Swapping residues in a nanobody against an HPt domain

The target is a histidine-containing phosphotransfer (HPt) domain-containing protein from Lachnospiraceae.

Target sequence: MSELLDKCKAYGADVTGAMERFMDDEELYEMCLEQFADDPGFAGLEKAVGEKQYKEAFEHAHALKGVAGNLGLTPLFEAVCELVEPLRAEDYSNIDAEYARIEEERERLNKLIGR

Starting nanobody, numbered sequentially like the target: QVQLVESGGGLVQAGDSLRLSCAASGRIHSRLGPGWFRQALGKEREFVAVITSSDGSTYYTDSVKGRFTISRDNAKNTVYLQMNSLKPEDTAVYYCARFFDLGPDGGFENIIVLYWGQGTQVTVSS

In silico complex, binder last:
Amino acid sequence: MSELLDKCKAYGADVTGAMERFMDDEELYEMCLEQFADDPGFAGLEKAVGEKQYKEAFEHAHALKGVAGNLGLTPLFEAVCELVEPLRAEDYSNIDAEYARIEEERERLNKLIGR
Amino acid sequence: QVQLVESGGGLVQAGDSLRLSCAASGRIHSRLGPGWFRQALGKEREFVAVITSSDGSTYYTDSVKGRFTISRDNAKNTVYLQMNSLKPEDTAVYYCARFFDLGPDGGFENIIVLYWGQGTQVTVSS
């Protein structure tokens, strides 16, 4: 088990589920984590929320949810779910707080991969 | 360093065919499937055709099914897109890519593209 996977476990990631999907290919998993940290959907989500373009925000958040879930990034996945569901329901009463949680988890992801 | 270089684009008339090629330099991880994406002026980049690394299945966007074929030649580290019966709506910059498909059912709904090519212009006049 690599130092990266130990850090992922400490972060709260579902490493077992992720490694099953990646067939224990740790190098590929690391490459995908690094690319996901640069996913333009994060900037797209930030812009859409800031401009109150909530249908566009839903599309970005929904895509981020899928990737985060498949990478086993449970804390980030949960934060994204907490935004996706209100957006789906067109309940915008708490969007800024829900988005702020995603930004916090993105910062943790960046630290996890050495940024 | 992995670099992907597309070639074969150009100006053609509706009904014509083109074959795009994508040569890779450097080592491509075996789990990365090849794909072609395109971006028309003023639109978002969209998927066109992919080969999954898991079982070699191919998927196409609906508008190109039956007209476009993705293939690869592993010995040449090259991926192709054969485009038949071209329409003006196919006008776009075409990008080759290498991606990992995260979907549990072998679909490509959740992908991470690790490498993009520079793009080649395809213009189809009516």

All structures and binding changes here are computed predictions, not experimental observations.

1. What does G to D at binder position 103 do to affinity? Result: It raises predicted affinity, and the variant replaces the starting design as the baseline. G103, in CDR3, has no steady contact, while D103 just grazes target N70, too little to explain the gain.

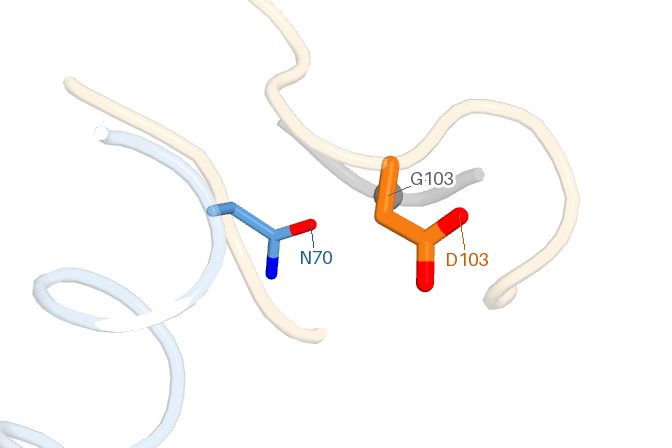
G to D at 103 near target N70, with old side chains gray, new ones orange and target residues blue. In every panel, a dashed line is a polar contact in that particular model; a bond that most other predictions lack is treated as absent in the text.

2. Does the binder hold on more tightly with L to V at 32, L to E at 102, I to M at 112 and V to Y at 113? Result: Seemingly not; its predicted grip loosens greatly, and the baseline stays. No reliable pose emerges. In the baseline, L102 rests on target F22, V67, N70 and L71, and I112 on target C32, Q35, V67 and L71. A charge may suit this largely oily patch poorly, though no swap is isolated.

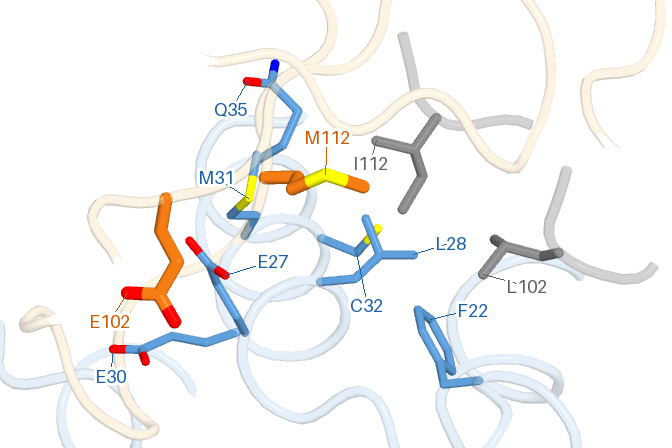
The swaps at 102 and 112, laid onto the earlier pose, near target F22, C32 and Q35.

3. Do L to A at 102 and I to L at 112 make a stronger or weaker binder? Result: A far weaker one in the prediction, so both are dropped. The binder cannot be placed confidently. Alanine shortens one side chain reaching target V67 and L71, and leucine reshapes the other, suggesting that hydrophobicity alone is not enough.

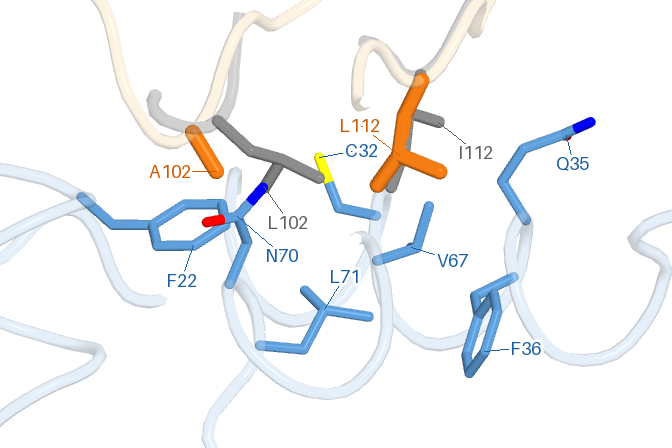
The swaps at 102 and 112 beside target F22, V67 and L71.

4. With R to S at 27 and Y to M at 115, is binding tighter or looser? Result: Much looser, as modelled, and the baseline stands. The pose becomes uncertain, although binder R27 has no steady contact and Y115 only brushes target M31. These contacts do not explain the loss.

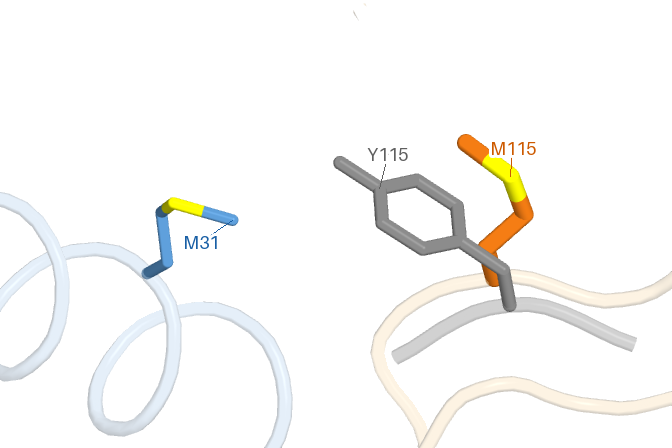
Y to M at 115 beside target M31.

5. What would you anticipate from G to D at 33 and N to I at 110? Result: A predicted improvement, and both join the baseline. Position 33, in CDR1, has no steady contact either way. N110 lies against target G66, while I110 also reaches target V67, and binder H29 gains target M31. Covering more nonpolar surface plausibly helps, but the swaps' contributions cannot be separated.

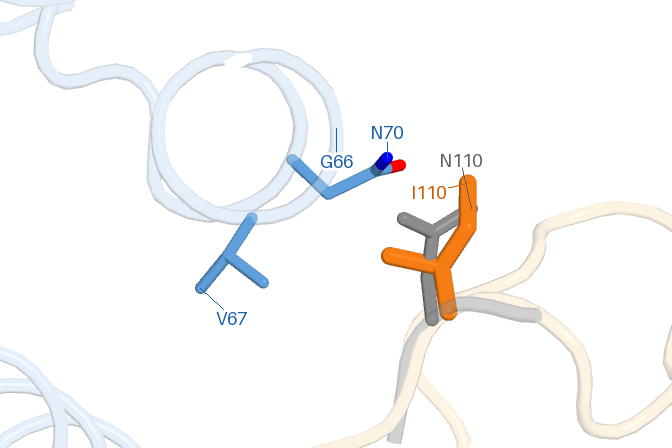
N to I at 110 beside target G66, V67 and N70.

6. What does P to G at 104 do to affinity? Result: It leaves predicted affinity about the same and is not adopted here. P104 skims target R21 and N70, whereas glycine makes no steady contact, so that light touch appears dispensable.

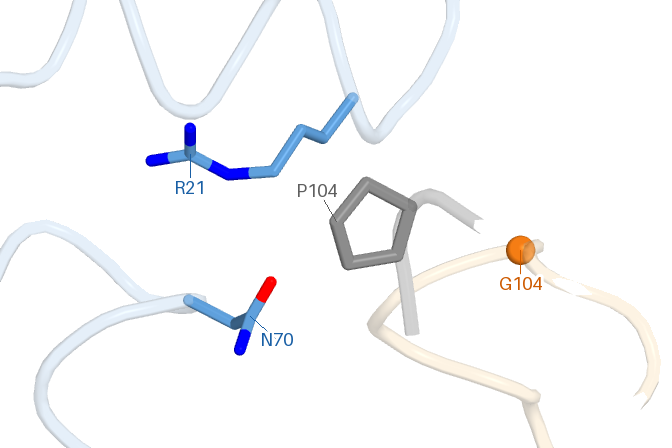
P to G at 104 near target R21 and N70.

7. Do F to V at 100 and G to N at 107 tighten the hold? Result: Seemingly not; the modelled grip stays similar, and the baseline is unchanged. The smaller V100 gives up target F22 but keeps L28 and C32, so an aromatic ring seems optional. Neither residue at 107 engages the target.

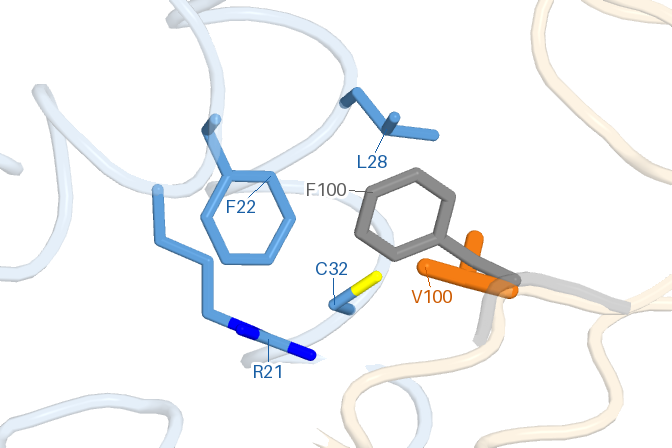
F to V at 100 among target F22, L28 and C32.

8. Does I to Y at 112 make a stronger or weaker binder? Result: A far weaker predicted binder, which is set aside. Y112 hydrogen-bonds to target D39 and the backbone of Q35 and F36, and packs against those residues and V67. However, it gives up target C32 and L71, and binder L114 loses target Q35. The bulky ring apparently fits poorly where isoleucine sits, and new hydrogen bonds do not compensate.

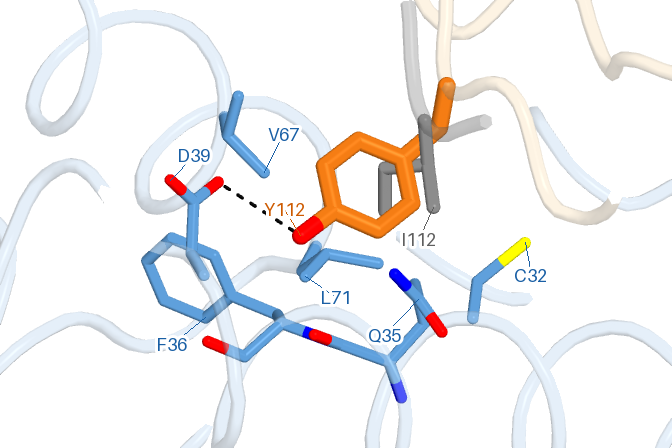
I to Y at 112 among target C32, Q35, F36, D39, V67 and L71.

9. With R to S at 31, F to V at 100, G to N at 107 and I to V at 110, is binding tighter or looser? Result: Looser by prediction, so the baseline remains. R31, in CDR1, lies along target M23, D25 and L28 and forms a salt bridge with D25; short, uncharged serine only grazes D25 and L28. Since the swaps at 100 and 107 are neutral together in step 7, and V110 keeps target G66 and V67, losing arginine is the likeliest cause.

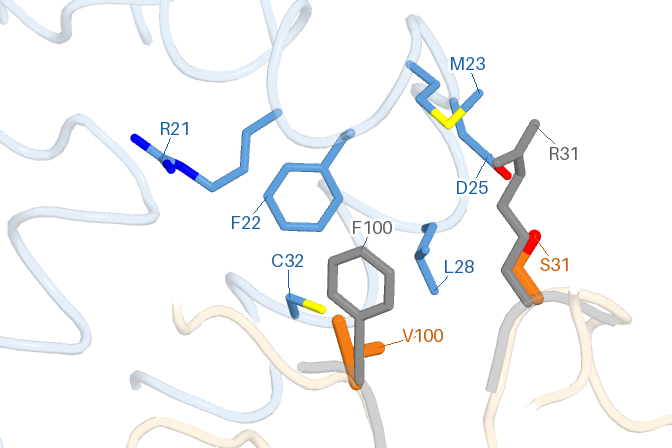
The swaps at 31 and 100 near target F22, M23, D25 and L28.

10. What would you expect from L to P at 32, F to L at 100, L to F at 102 and D to E at 103? Result: A steep predicted decline, and none is kept. F102 retains target N70 but loses F22, V67 and a backbone hydrogen bond to R21. L100 loses target L28, which P32 now leans on, and E103 has no steady contact. The ring at 102 may fit badly, though the other swaps cloud that reading.

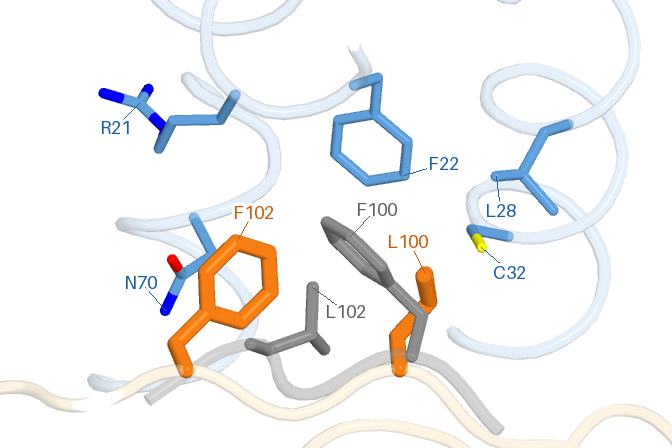
The swaps at 100 and 102 near target F22, L28 and N70, with the old binder laid onto the new pose.

11. What do S to P at 30, F to V at 100, P to G at 104 and E to D at 109 do to affinity? Result: They raise it in the prediction, and all enter the baseline. V100 again keeps target L28 and C32 without F22, while P30, G104 and D109 make no steady contact. The contacts do not explain the gain; altered loop shape is one possibility.

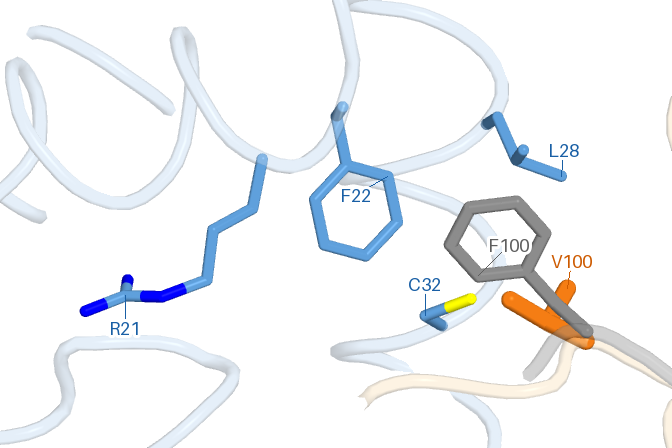
F to V at 100 near target F22, L28 and C32.

12. Does S to A at 53 tighten the hold? Result: Seemingly not; the computed grip stays similar, so serine stays. This CDR2 position has no steady target contact with or without its hydroxyl.

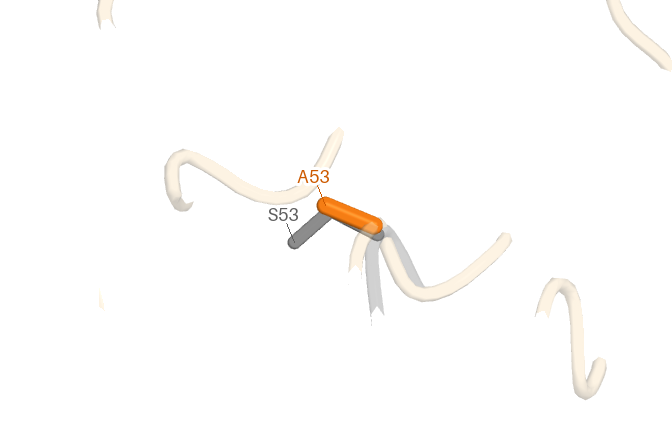
S to A at 53, with no target residue close enough to draw.

13. Do R to T at 31, L to Y at 102, I to G at 110 and L to I at 114 make a stronger or weaker binder? Result: A much weaker one, as modelled, and the baseline holds. No dependable pose is found. The swaps remove the charge facing target D25 and the side chain covering G66 and V67, and alter the packing on F22, M31 and Q35. Any could contribute.

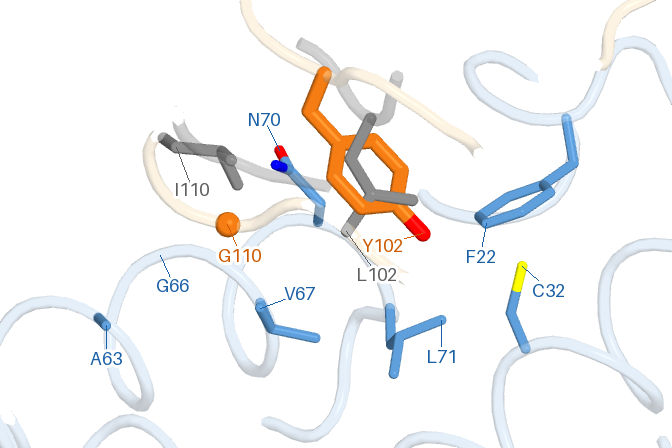
The swaps at 102 and 110 near target F22, G66, V67 and N70.

14. With R to T at 31 and L to I at 102, is binding tighter or looser? Result: Far looser in the prediction, so neither is retained. T31 merely brushes target L28, losing arginine's salt bridge to D25 and hydrogen bond to the F22 backbone. I102 keeps target F22, V67 and N70 but misses L71. Binder Y115 gains target M31, but H29 loses target E27 and V100 loses target L28 and C32, suggesting a wider disturbance.

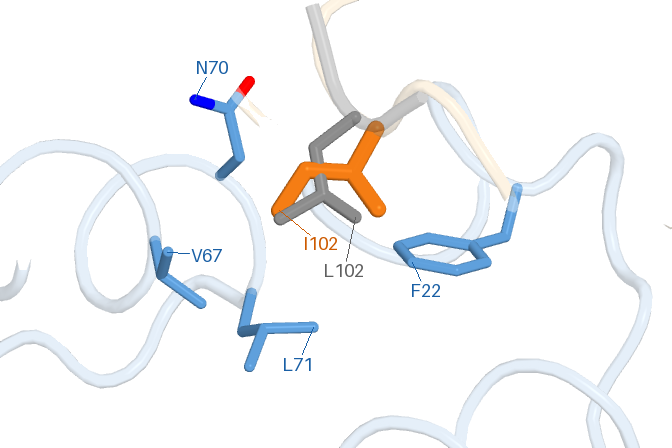
L to I at 102 among target F22, V67, N70 and L71.

15. What would you anticipate from R to I at 31, L to K at 32, I to T at 110 and I to Y at 111? Result: A large predicted decline, leaving the baseline in place. The pose is unresolved. Isoleucine cannot pair with target D25, and threonine brings polarity to the site by target G66 and V67. Both may matter, but so may the swaps at the lightly touching positions 32 and 111.

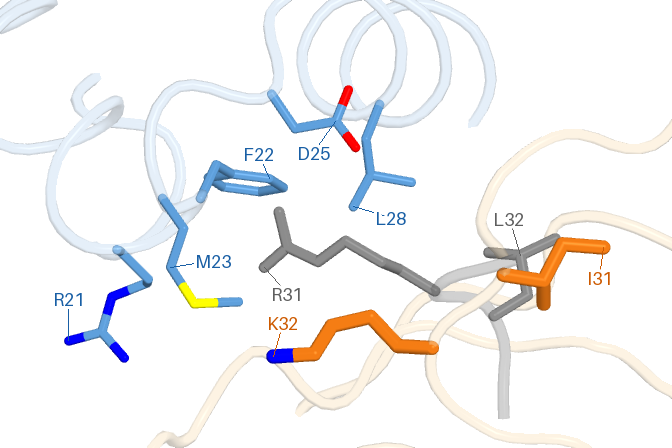
The swaps at 31 and 32 near target M23, D25 and L28.

16. What do R to N at 27, H to F at 29, L to K at 102 and L to S at 114 do to affinity? Result: They sharply reduce predicted affinity and are discarded. No trustworthy pose remains. Phenylalanine cannot reproduce H29's hydrogen bond to target D25, lysine charges a largely nonpolar site, and serine offers less packing against target M31 and Q35. The blame cannot be divided.

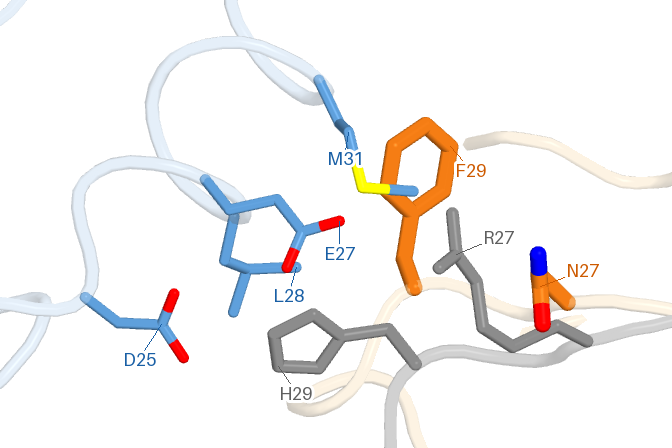
The swaps at 27 and 29, laid onto the earlier pose, near target D25, E27, L28 and M31.

17. Do L to K at 32, I to V at 110, V to A at 113 and Y to H at 115 tighten the hold? Result: Seemingly not; the modelled grip loosens greatly, and the baseline stays. K32 settles against target L28 and M31, the other swapped positions keep their contacts, and binder W116 gains target Q35. Yet binder H29 loses target E27 and L28, and I112 loses target L71, so the damage may be indirect.

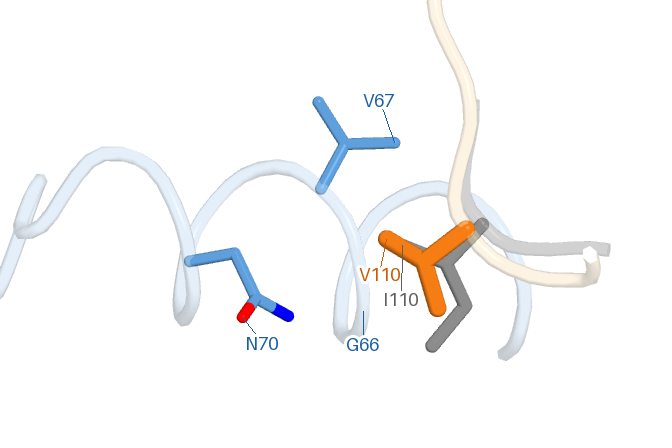
I to V at 110 beside target G66, V67 and N70.

18. Does G to N at 107 alone make a stronger or weaker binder? Result: Neither; it is predicted to bind about equally, so glycine stays. As in step 7, neither residue makes a steady target contact.

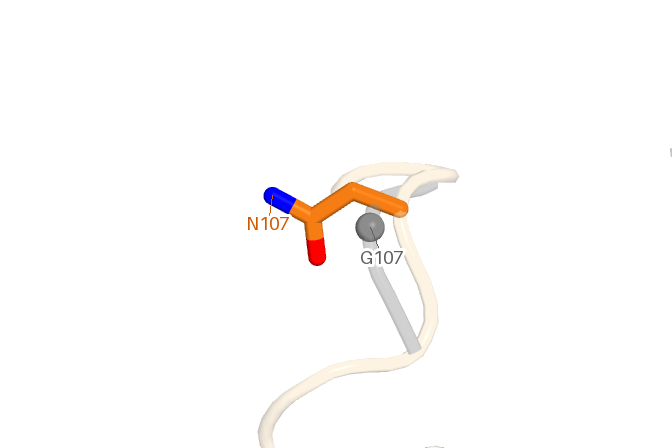
G to N at 107, with no target residue close enough to draw.

The best design is the baseline from step 11, which carries P30, D33, V100, D103, G104, D109 and I110. It has a confidently modelled interface and is predicted to bind far better than the start.

Final sequence: QVQLVESGGGLVQAGDSLRLSCAASGRIHPRLDPGWFRQALGKEREFVAVITSSDGSTYYTDSVKGRFTISRDNAKNTVYLQMNSLKPEDTAVYYCARFVDLDGDGGFDIIIVLYWGQGTQVTVSS

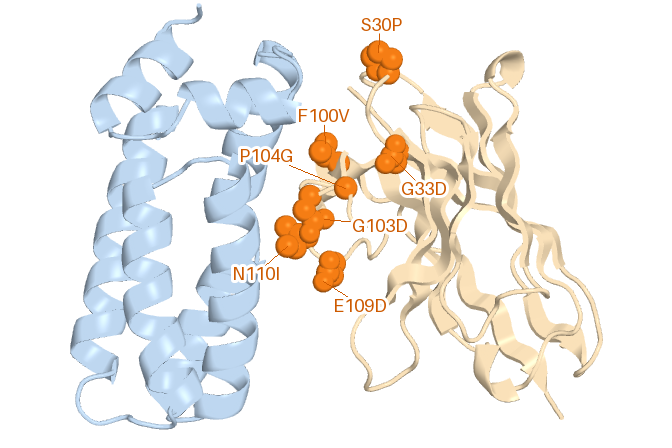
The final complex, with the target pale blue, the binder pale orange and side chains that differ from the start as orange spheres.

The predictions favor aliphatic CDR3 side chains against the target's helices: L102 on target F22, V67, N70 and L71; I112 on target C32, Q35, V67 and L71; I110 on target G66 and V67; and L114 on target M31 and Q35. At binder position 100, valine suffices to cover target L28 and C32. In CDR1, they favor polar partners for the target's loop residue D25, with H29 supplying a hydrogen bond and R31 a salt bridge, while both also pack on target L28.

The predictions argue against tyrosine at 112, despite its hydrogen bonds. Every variant replacing binder R31, L32, L102 or I112 fares worse, even with similar side chains, although only the tyrosine swap at 112 is tested alone. Binder positions 53, 104 and 107 tolerate the swaps tried, but step 4 warns that a position with little contact is not necessarily free to change.